The target is D-ribose pyranase from Microbacteriaceae, an enzyme that interconverts ring forms of ribose. The site combines a helical stretch rich in alanine and aspartate with a neighbouring loop and a strand bearing valine and tryptophan.

Target sequence: MITNSPILNPALLAALAGAGHGHGIVVADAGLPLPAGVPVIDLSLTPGTPSFAVVVRAVLESTPIESYVVAAESATDGSFDDWHGLDALLAHMPVTWVSHEEFTARLPSAHIVIRTGECTPYANIALIAGTTFS

The starting design, a 94-residue minibinder: GGMEVFNGNVAIRVALKPDGTFILRIFEYDEEKGAELQLLRIKFKVKNPKKEVDKEALRKILERLAKFVEETEDIEAIEKFAEEIAEEVKKLYE

Predicted structure:
């Protein structure tokens, strides 16, 4: 067990440690269709649990992230600015807005997809791994 | 409660939170990047967020904004017009 880590799941820790610069780490809601062959860690337990925000925060606190990708449709649900308290963590990070269709089309190239129990529509984010050099 | 409208490469997306916060975002599609660029985001309060407004009236207001944005390269002009649009939206929720 790694002390002081927000993440206990060994498979998730291994996947994050294996993420290279530029790799996409996707955190997905409960309903996002996932293509065959993409690596998935399914954390969903029951509707709402774990939440999108809890999982995204845990990744951000454990992995260097340089930018992120979200579906522009999340702007019509009111959820992006209010994604369960994530605004402060994401506020100064470059964002790329794509259609939900394009977000889904990019999933085969993801390094890992982490499935949550989140029920909010369009609560999906691709966190782009950075580097720890400096 | 949200709505989106399009005109050419421009998209307007709005969301209304239960506390009355209305969020309006303006996007322009960048075909070379396969992504949308957010040109502007504004937030404002409406008085009666649970009011059932005329959705077609709201759509037409947002369509005028989208057309203006597509025809205008001046971001300061876009910001000013978006604030005027916000005042029109507030009136729908009075």
């Amino acid at each position: 067990m790694i002390t002081n880590s927000p993440i206990l799941n060994p498979a998730l820790l291994a996947a994050l440690a294996g993420a290279g610069h530029g790799h996409g780490i996707v955190v997905a809601d409960a309903g996002l269709p996932l293509p065959a062959g993409v690596p998935v860690i399914d954390l969903s337990l029951t509707p709402g649990t774990p939440s999108f925000a809890v999982v995204v925060r845990a990744v951000l606190e454990s992995t260097p992230i340089e930018s992120y990708v979200v579906a522009a449709e999340s702007a019509t649900d009111g959820s992006f600015d209010d994604w369960h308290g994530l605004d402060a963590l994401l506020a100064h990070m470059p964002v790329t807005w794509v259609s939900h269709e394009e977000f889904t089309a990019r999933l085969p190239s993801a390094h890992i997809v982490i499935r949550t129990g989140e029920c909010t529509p369009y609560a999906n984010i691709a966190l782009i791994a950075g580097t720890t050099f400096s | 409660g949200g709505m989106e409208v399009f005109n050419g490469n421009v998209a307007i997306r709005v969301a209304l939170k239960p506390d009355g916060t209305f969020i309006l975002r303006i996007f322009e599609y960048d075909e070379e990047k396969g992504a949308e660029l957010q040109l502007l985001r504004i937030k404002f309060k409406v008085k009666n967020p649970k009011k059932e407004v005329d959705k077609e009236a709201l759509r037409k207001i947002l369509e005028r904004l989208a057309k203006f944005v597509e025809e205008t390269e001046d971001i300061e002009a876009i910001e000013k017009f978006a604030e005027e649009i916000a005042e029109e939206v507030k009136k729908l929720y009075e």

Structures and changes in binding are computed predictions, none confirmed by measurement. Each variant mutates the incumbent, the best binder so far, and is compared with it. Residues belong to the binder unless marked as the target's.

What happens with phenylalanine in place of Arg13 on strand 2, and glycine in place of Ala35 on strand 4?

Prediction: The modelled interface improves, and this variant becomes the incumbent. Phe13 keeps arginine's contacts with target Ala72 and Ala75 and trades target Thr76 for Trp97, plausibly suiting this nonpolar patch better than a charge. The pose shifts, moving the backbone hydrogen bond of Glu36 from target Trp97 to Val95. Either mutation could be responsible.

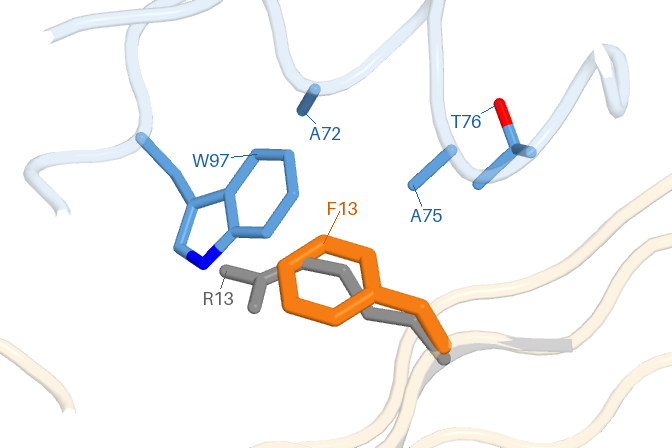
Phenylalanine (orange) in place of Arg13 (gray) near target Ala72, Ala75, Thr76 and Trp97 (blue), with the old binder laid onto the new pose. In every panel, a dashed line is a polar contact in that particular model; the description keeps to bonds found in a majority of the models.

How does the binder fare with leucine in place of Phe13, tyrosine in place of Phe27 on strand 3, and aspartate in place of Glu36 on strand 4?

Prediction: It is predicted to bind better, and all three mutations carry forward. Leu13 and Tyr27 keep their predecessors' partners. Asp36 retains the backbone bond and now rests against target Val95 and Trp97, as Tyr27 does. A snugger fit may explain the gain, though no mutation is isolated.

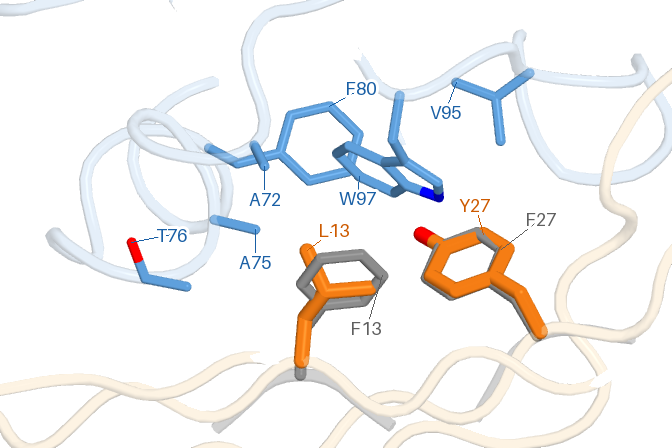
Leucine in place of Phe13 and tyrosine in place of Phe27, near target Ala72, Ala75, Val95 and Trp97.

What about histidine in place of Ala15, asparagine in place of Asp36 and asparagine in place of Arg41?

Prediction: Predicted binding is much weaker. Short, neutral Asn41 cannot reproduce arginine's salt bridges from strand 4 to target Asp81 and Asp87. On strand 2, the larger His15 meets target Gly78 instead of Thr76. Asn36 still hydrogen-bonds to target Val95 but loses the surrounding packing.

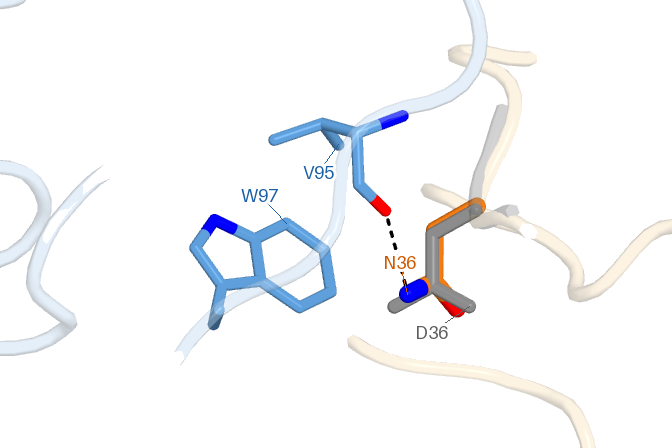
Asparagine in place of Asp36, beside target Val95 and Trp97.

What follows from glutamine in place of Gly2 on strand 1, with proline in place of Asp36?

Prediction: The modelled interface deteriorates sharply. Pro36 keeps the backbone bond but no longer lies against target Val95 and Trp97. Gln2 reaches target Ala72, while Leu13 loses that residue and target Ala75. New hydrogen bonds elsewhere apparently fail to compensate.

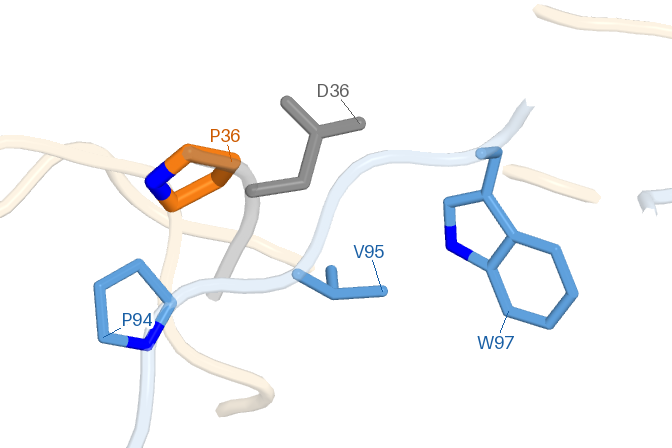
Proline in place of Asp36, beside target Pro94, Val95 and Trp97.

What is the effect of tyrosine in place of Arg25 on strand 3, with arginine in place of Gln38 and lysine in place of Arg41 on strand 4?

Prediction: This variant outperforms the incumbent in silico and replaces it. Where Gln38 only grazed the surface, Arg38 forms a salt bridge with target Asp87 and leans on target Ala91. Lys41 preserves the bridges to target Asp81 and Asp87, while Tyr25 gives up its own but stays against target Phe80. The combination may better match ring with ring and charge with charge.

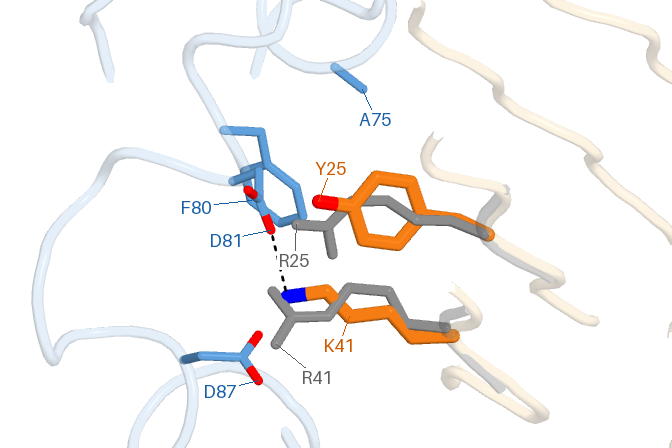
Tyrosine in place of Arg25 and lysine in place of Arg41, near target Phe80, Asp81 and Asp87.

How does a variant compare that has phenylalanine in place of Leu13, methionine in place of Leu37 and aspartate in place of Leu40?

Prediction: It is predicted to bind far worse. Phe13 holds target Trp97 but loses target Ala72 and Ala75, suggesting that the ring fits less well than leucine. Met37 broadens its contact with the target's loop. Position 40 has no lasting target contact either way, though aspartate could destabilize strand 4.

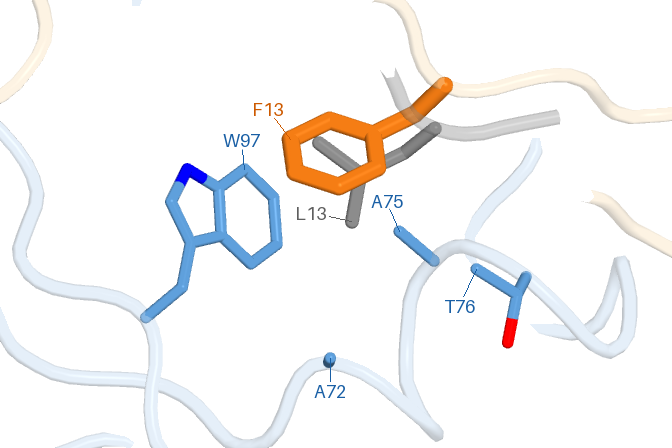
Phenylalanine in place of Leu13, near target Ala72, Ala75, Thr76 and Trp97.

What comes of tyrosine in place of Ala15, asparagine in place of Tyr25 and methionine in place of Tyr27?

Prediction: These mutations are expected to hurt greatly. No reliable pose emerges, so any explanation is tentative. The variant removes the rings that met target Phe80, Val95 and Trp97, and adds bulk where alanine sat against target Thr76.

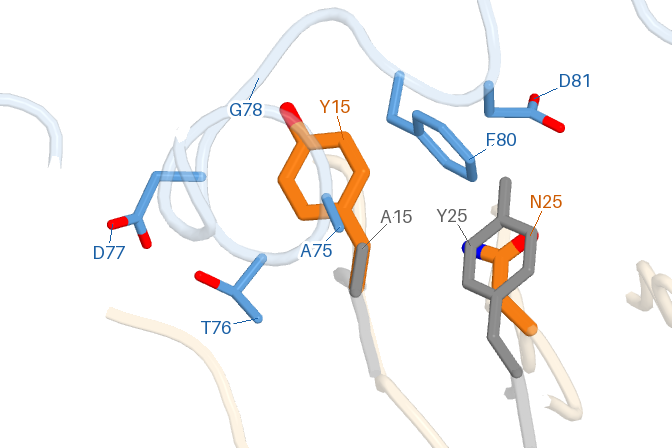
Tyrosine in place of Ala15 and asparagine in place of Tyr25, near target Thr76, Phe80 and Asp81.

What happens with threonine in place of Ile23 on strand 3, and methionine in place of Leu37?

Prediction: Predicted binding is about the same, and the incumbent stays. The smaller Thr23 largely withdraws from target Asp81. Met37 reaches target His92, Met93 and Pro94, where leucine met only the proline. A loss and a gain may cancel.

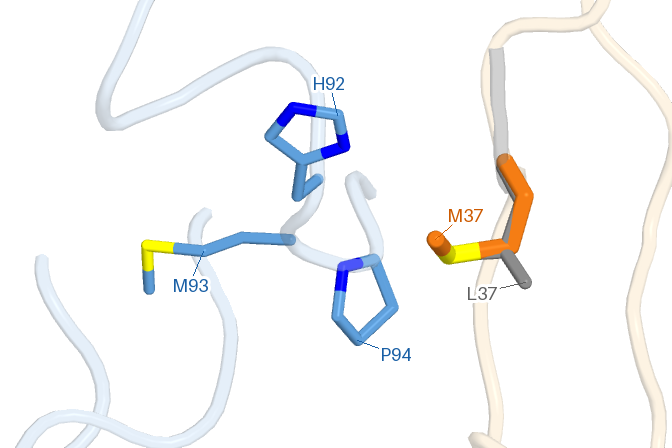
Methionine in place of Leu37, beside target His92, Met93 and Pro94.

What about serine in place of Ala11 and lysine in place of Leu13, both on strand 2?

Prediction: The variant underperforms badly in silico. Lys13 keeps target Trp97 but loses target Ala72 and Ala75, consistent with charge being unwelcome on this patch. Ser11 loses a marginal contact with that tryptophan. Farther away, Ala15, Lys17 and Tyr25 part from target Thr76, Asp82 and Phe80, respectively.

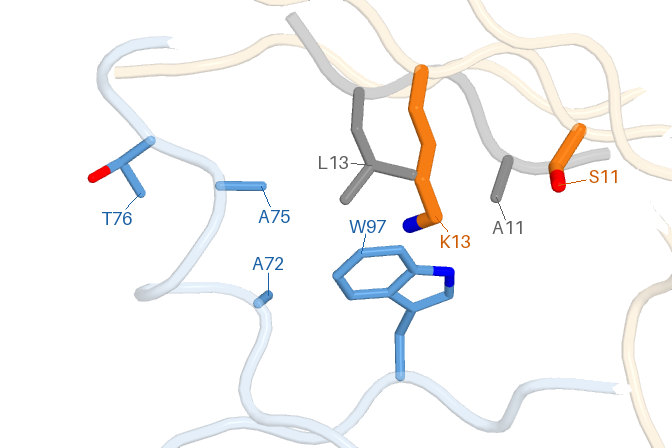
Lysine in place of Leu13 and serine in place of Ala11, near target Ala72, Ala75 and Trp97.

What results from methionine in place of Gly35, histidine in place of Asp36 and glycine in place of Lys41?

Prediction: Predicted binding is far weaker, and the pose is uncertain. Glycine cannot supply the charge that paired with target Asp81 and Asp87, and the larger residues at 35 and 36 might disturb backbone pairing with target Val95.

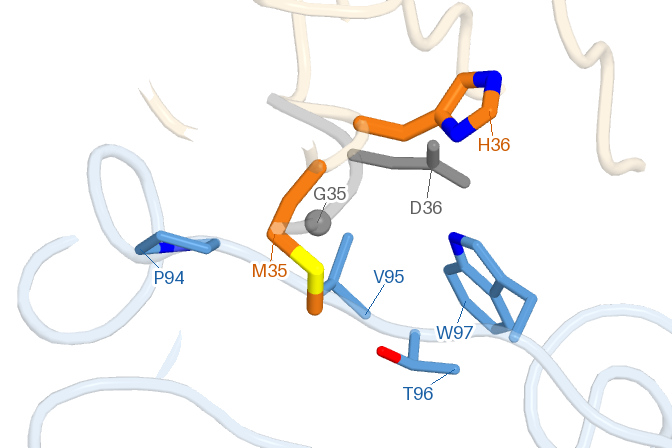
Histidine in place of Asp36 and methionine in place of Gly35, near target Pro94 through Trp97.

How does the binder fare with methionine in place of Tyr27, asparagine in place of Gly35 and glycine in place of Asp36?

Prediction: It is predicted to bind much worse and cannot be placed with confidence. Tyr27 and Asp36 both covered target Val95 and Trp97, and a flexible chain and a glycine probably make a poorer cover.

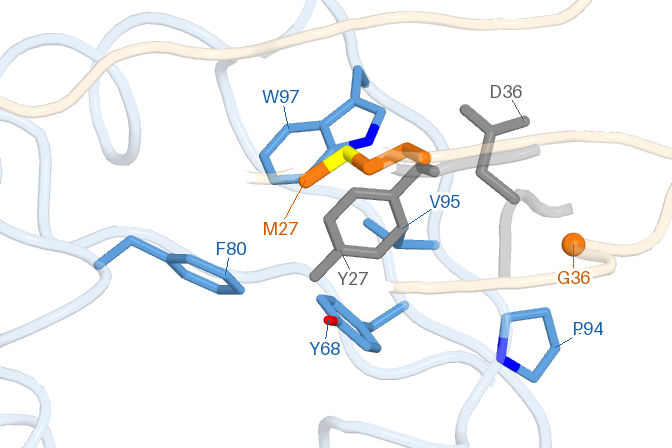
Methionine in place of Tyr27 and glycine in place of Asp36, overlaid on the incumbent's pose near target Val95 and Trp97.

What is the effect of lysine in place of Gly34 and glutamate in place of Leu37?

Prediction: The variant performs about equally in silico and is not kept. Like glycine, Lys34 only brushes target Thr96. Glu37 loosens the contact with target Pro94, while Lys17 gains one with target Gly78. This edge of the interface seems tolerant.

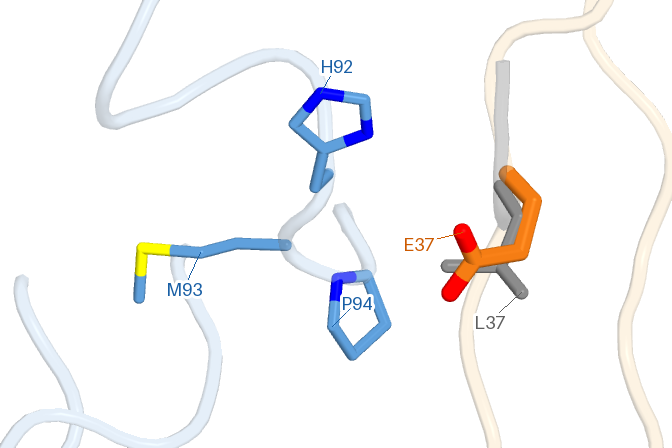
Glutamate in place of Leu37, beside target His92, Met93 and Pro94.

What follows from leucine in place of Ile23, histidine in place of Tyr25 and glutamine in place of Arg38?

Prediction: The modelled interface deteriorates. Leu23 and His25 keep the old packing, and His25 adds a hydrogen bond to target Asp81. However, Lys17 and Lys43 lose their salt bridges to that aspartate, and Gln38 lets go of target Asp87 and Ala91. Lost charge pairing is a likely cause.

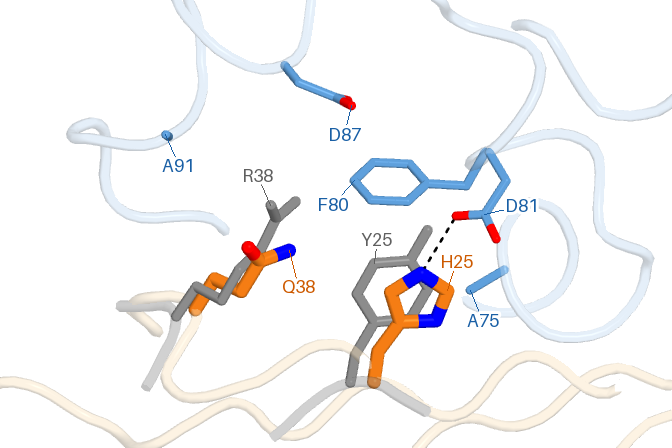
Histidine in place of Tyr25 and glutamine in place of Arg38, near target Phe80, Asp81, Asp87 and Ala91.

What about methionine in place of Leu37, with alanine in place of Glu94 at the binder's C-terminus?

Prediction: Predicted binding is stronger, making this the incumbent. The long, flexible Met37 again extends contact from target Pro94 to His92 and Met93. That may help, but earlier variants containing it did not improve. Binder position 94 has no stable target contact before or after, so contacts cannot explain any share it has.

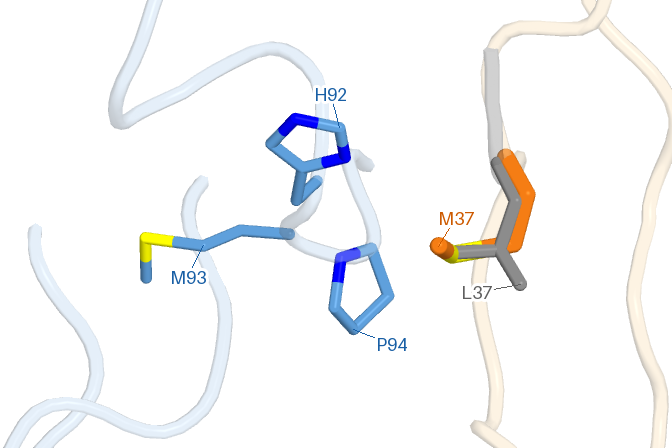
Methionine in place of Leu37, near target His92, Met93 and Pro94.

What comes of threonine in place of Glu4 on strand 1, and methionine in place of Asp36?

Prediction: The pair is expected to hurt substantially. Position 4 still skims target Ala72 and Thr76, and Met36 keeps aspartate's backbone bond and packing. Leu13 loses target Ala75, but the contacts hardly explain so large a drop.

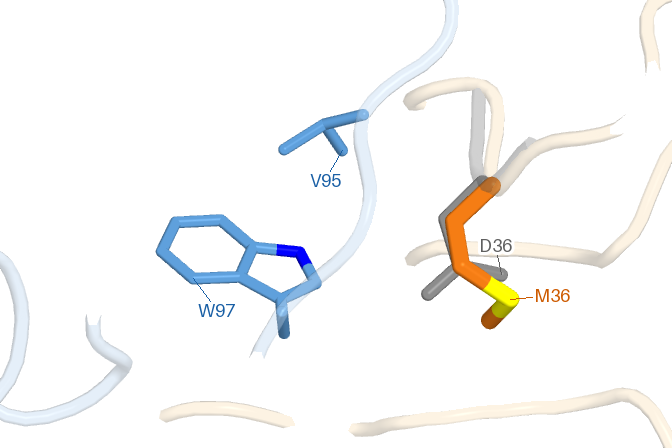
Methionine in place of Asp36, beside target Val95 and Trp97.

What happens with leucine in place of Lys17, methionine in place of Ile23 and proline in place of Gly35?

Prediction: The variant underperforms severely in silico, with no dependable pose. Leucine cannot replace lysine's salt bridges from strand 2 to target Asp81 and Asp82. Met23 alters another neighbour of target Asp81, and rigid Pro35 could distort strand 4.

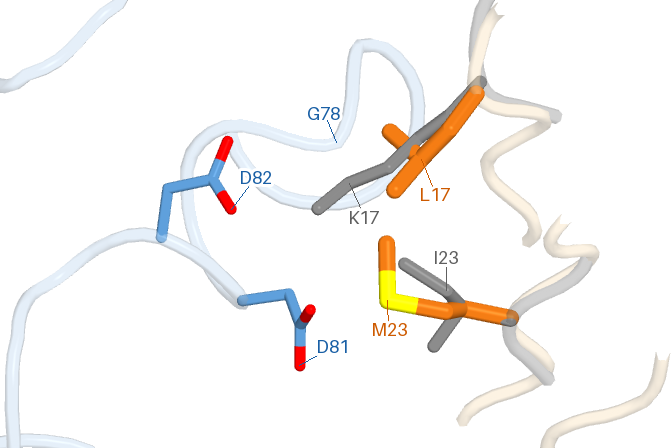
Leucine in place of Lys17 and methionine in place of Ile23, overlaid on the incumbent's pose near target Gly78, Asp81 and Asp82.

What results from alanine in place of Gly35, glutamine in place of Arg38 and arginine in place of Lys41, all returns to starting residues?

Prediction: The modelled interface deteriorates greatly. Ala35 gains packing against target Pro94, but Gln38 forfeits the salt bridge to target Asp87, and Arg41 bridges to that aspartate without reaching target Asp81. Reduced pairing with the acidic helix plausibly outweighs the added contact.

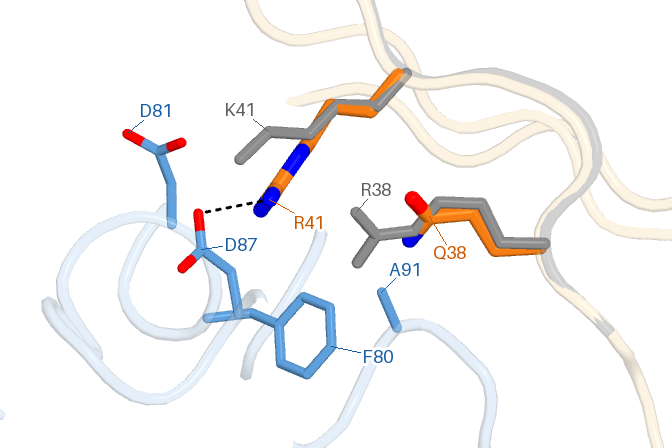
Arginine in place of Lys41 and glutamine in place of Arg38, near target Asp81, Asp87 and Ala91.

How does a variant compare that has arginine in place of Leu13, arginine in place of Gly35 and lysine in place of Arg38?

Prediction: It is predicted to bind far worse, and its placement is unresolved. Arg13 returns charge to where leucine met target Ala72, Ala75, Thr76 and Trp97. Arg35 adds bulk beside the paired backbone, and Lys38 keeps the charge but changes its reach. Any of these might contribute.

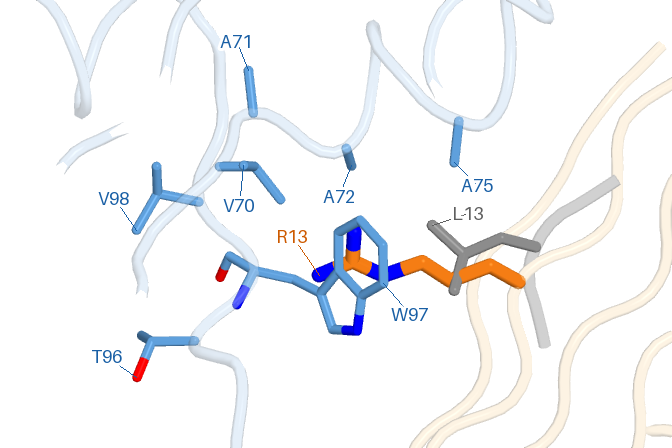
Arginine in place of Leu13, overlaid on the incumbent's pose near target Ala72, Ala75 and Trp97.

The best design overall is the incumbent carrying Leu13, Tyr25, Tyr27, Gly35, Asp36, Met37, Arg38, Lys41 and Ala94. It is predicted to bind far better than the start, with a confidently modelled interface.

Final sequence: GGMEVFNGNVAILVALKPDGTFILYIYEYDEEKGGDMRLLKIKFKVKNPKKEVDKEALRKILERLAKFVEETEDIEAIEKFAEEIAEEVKKLYA

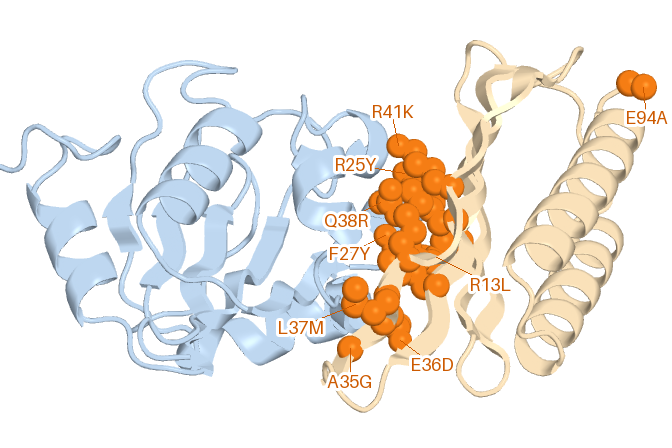
The final complex, with the target pale blue, the binder pale orange and side chains that differ from the start as orange spheres.

Because mutations came in groups, preferences at single positions are inferences. On the target's nonpolar surface, the predictions favor leucine at 13 between target Ala72, Ala75 and Trp97, a small residue at 15, and tyrosines at 25 and 27 against target Phe80, Val95 and Trp97. On strand 4, they favor glycine at 35, aspartate at 36 with its backbone bonded to target Val95, and, less firmly, methionine at 37 along the target's loop. Positive side chains at 17, 38, 41 and 43 complement target Asp81, Asp82 and Asp87. The predictions argue against charge at 13, bulk at 15, removing either tyrosine, replacing Gly35 or Asp36, and stripping away the charges that face the target's aspartates.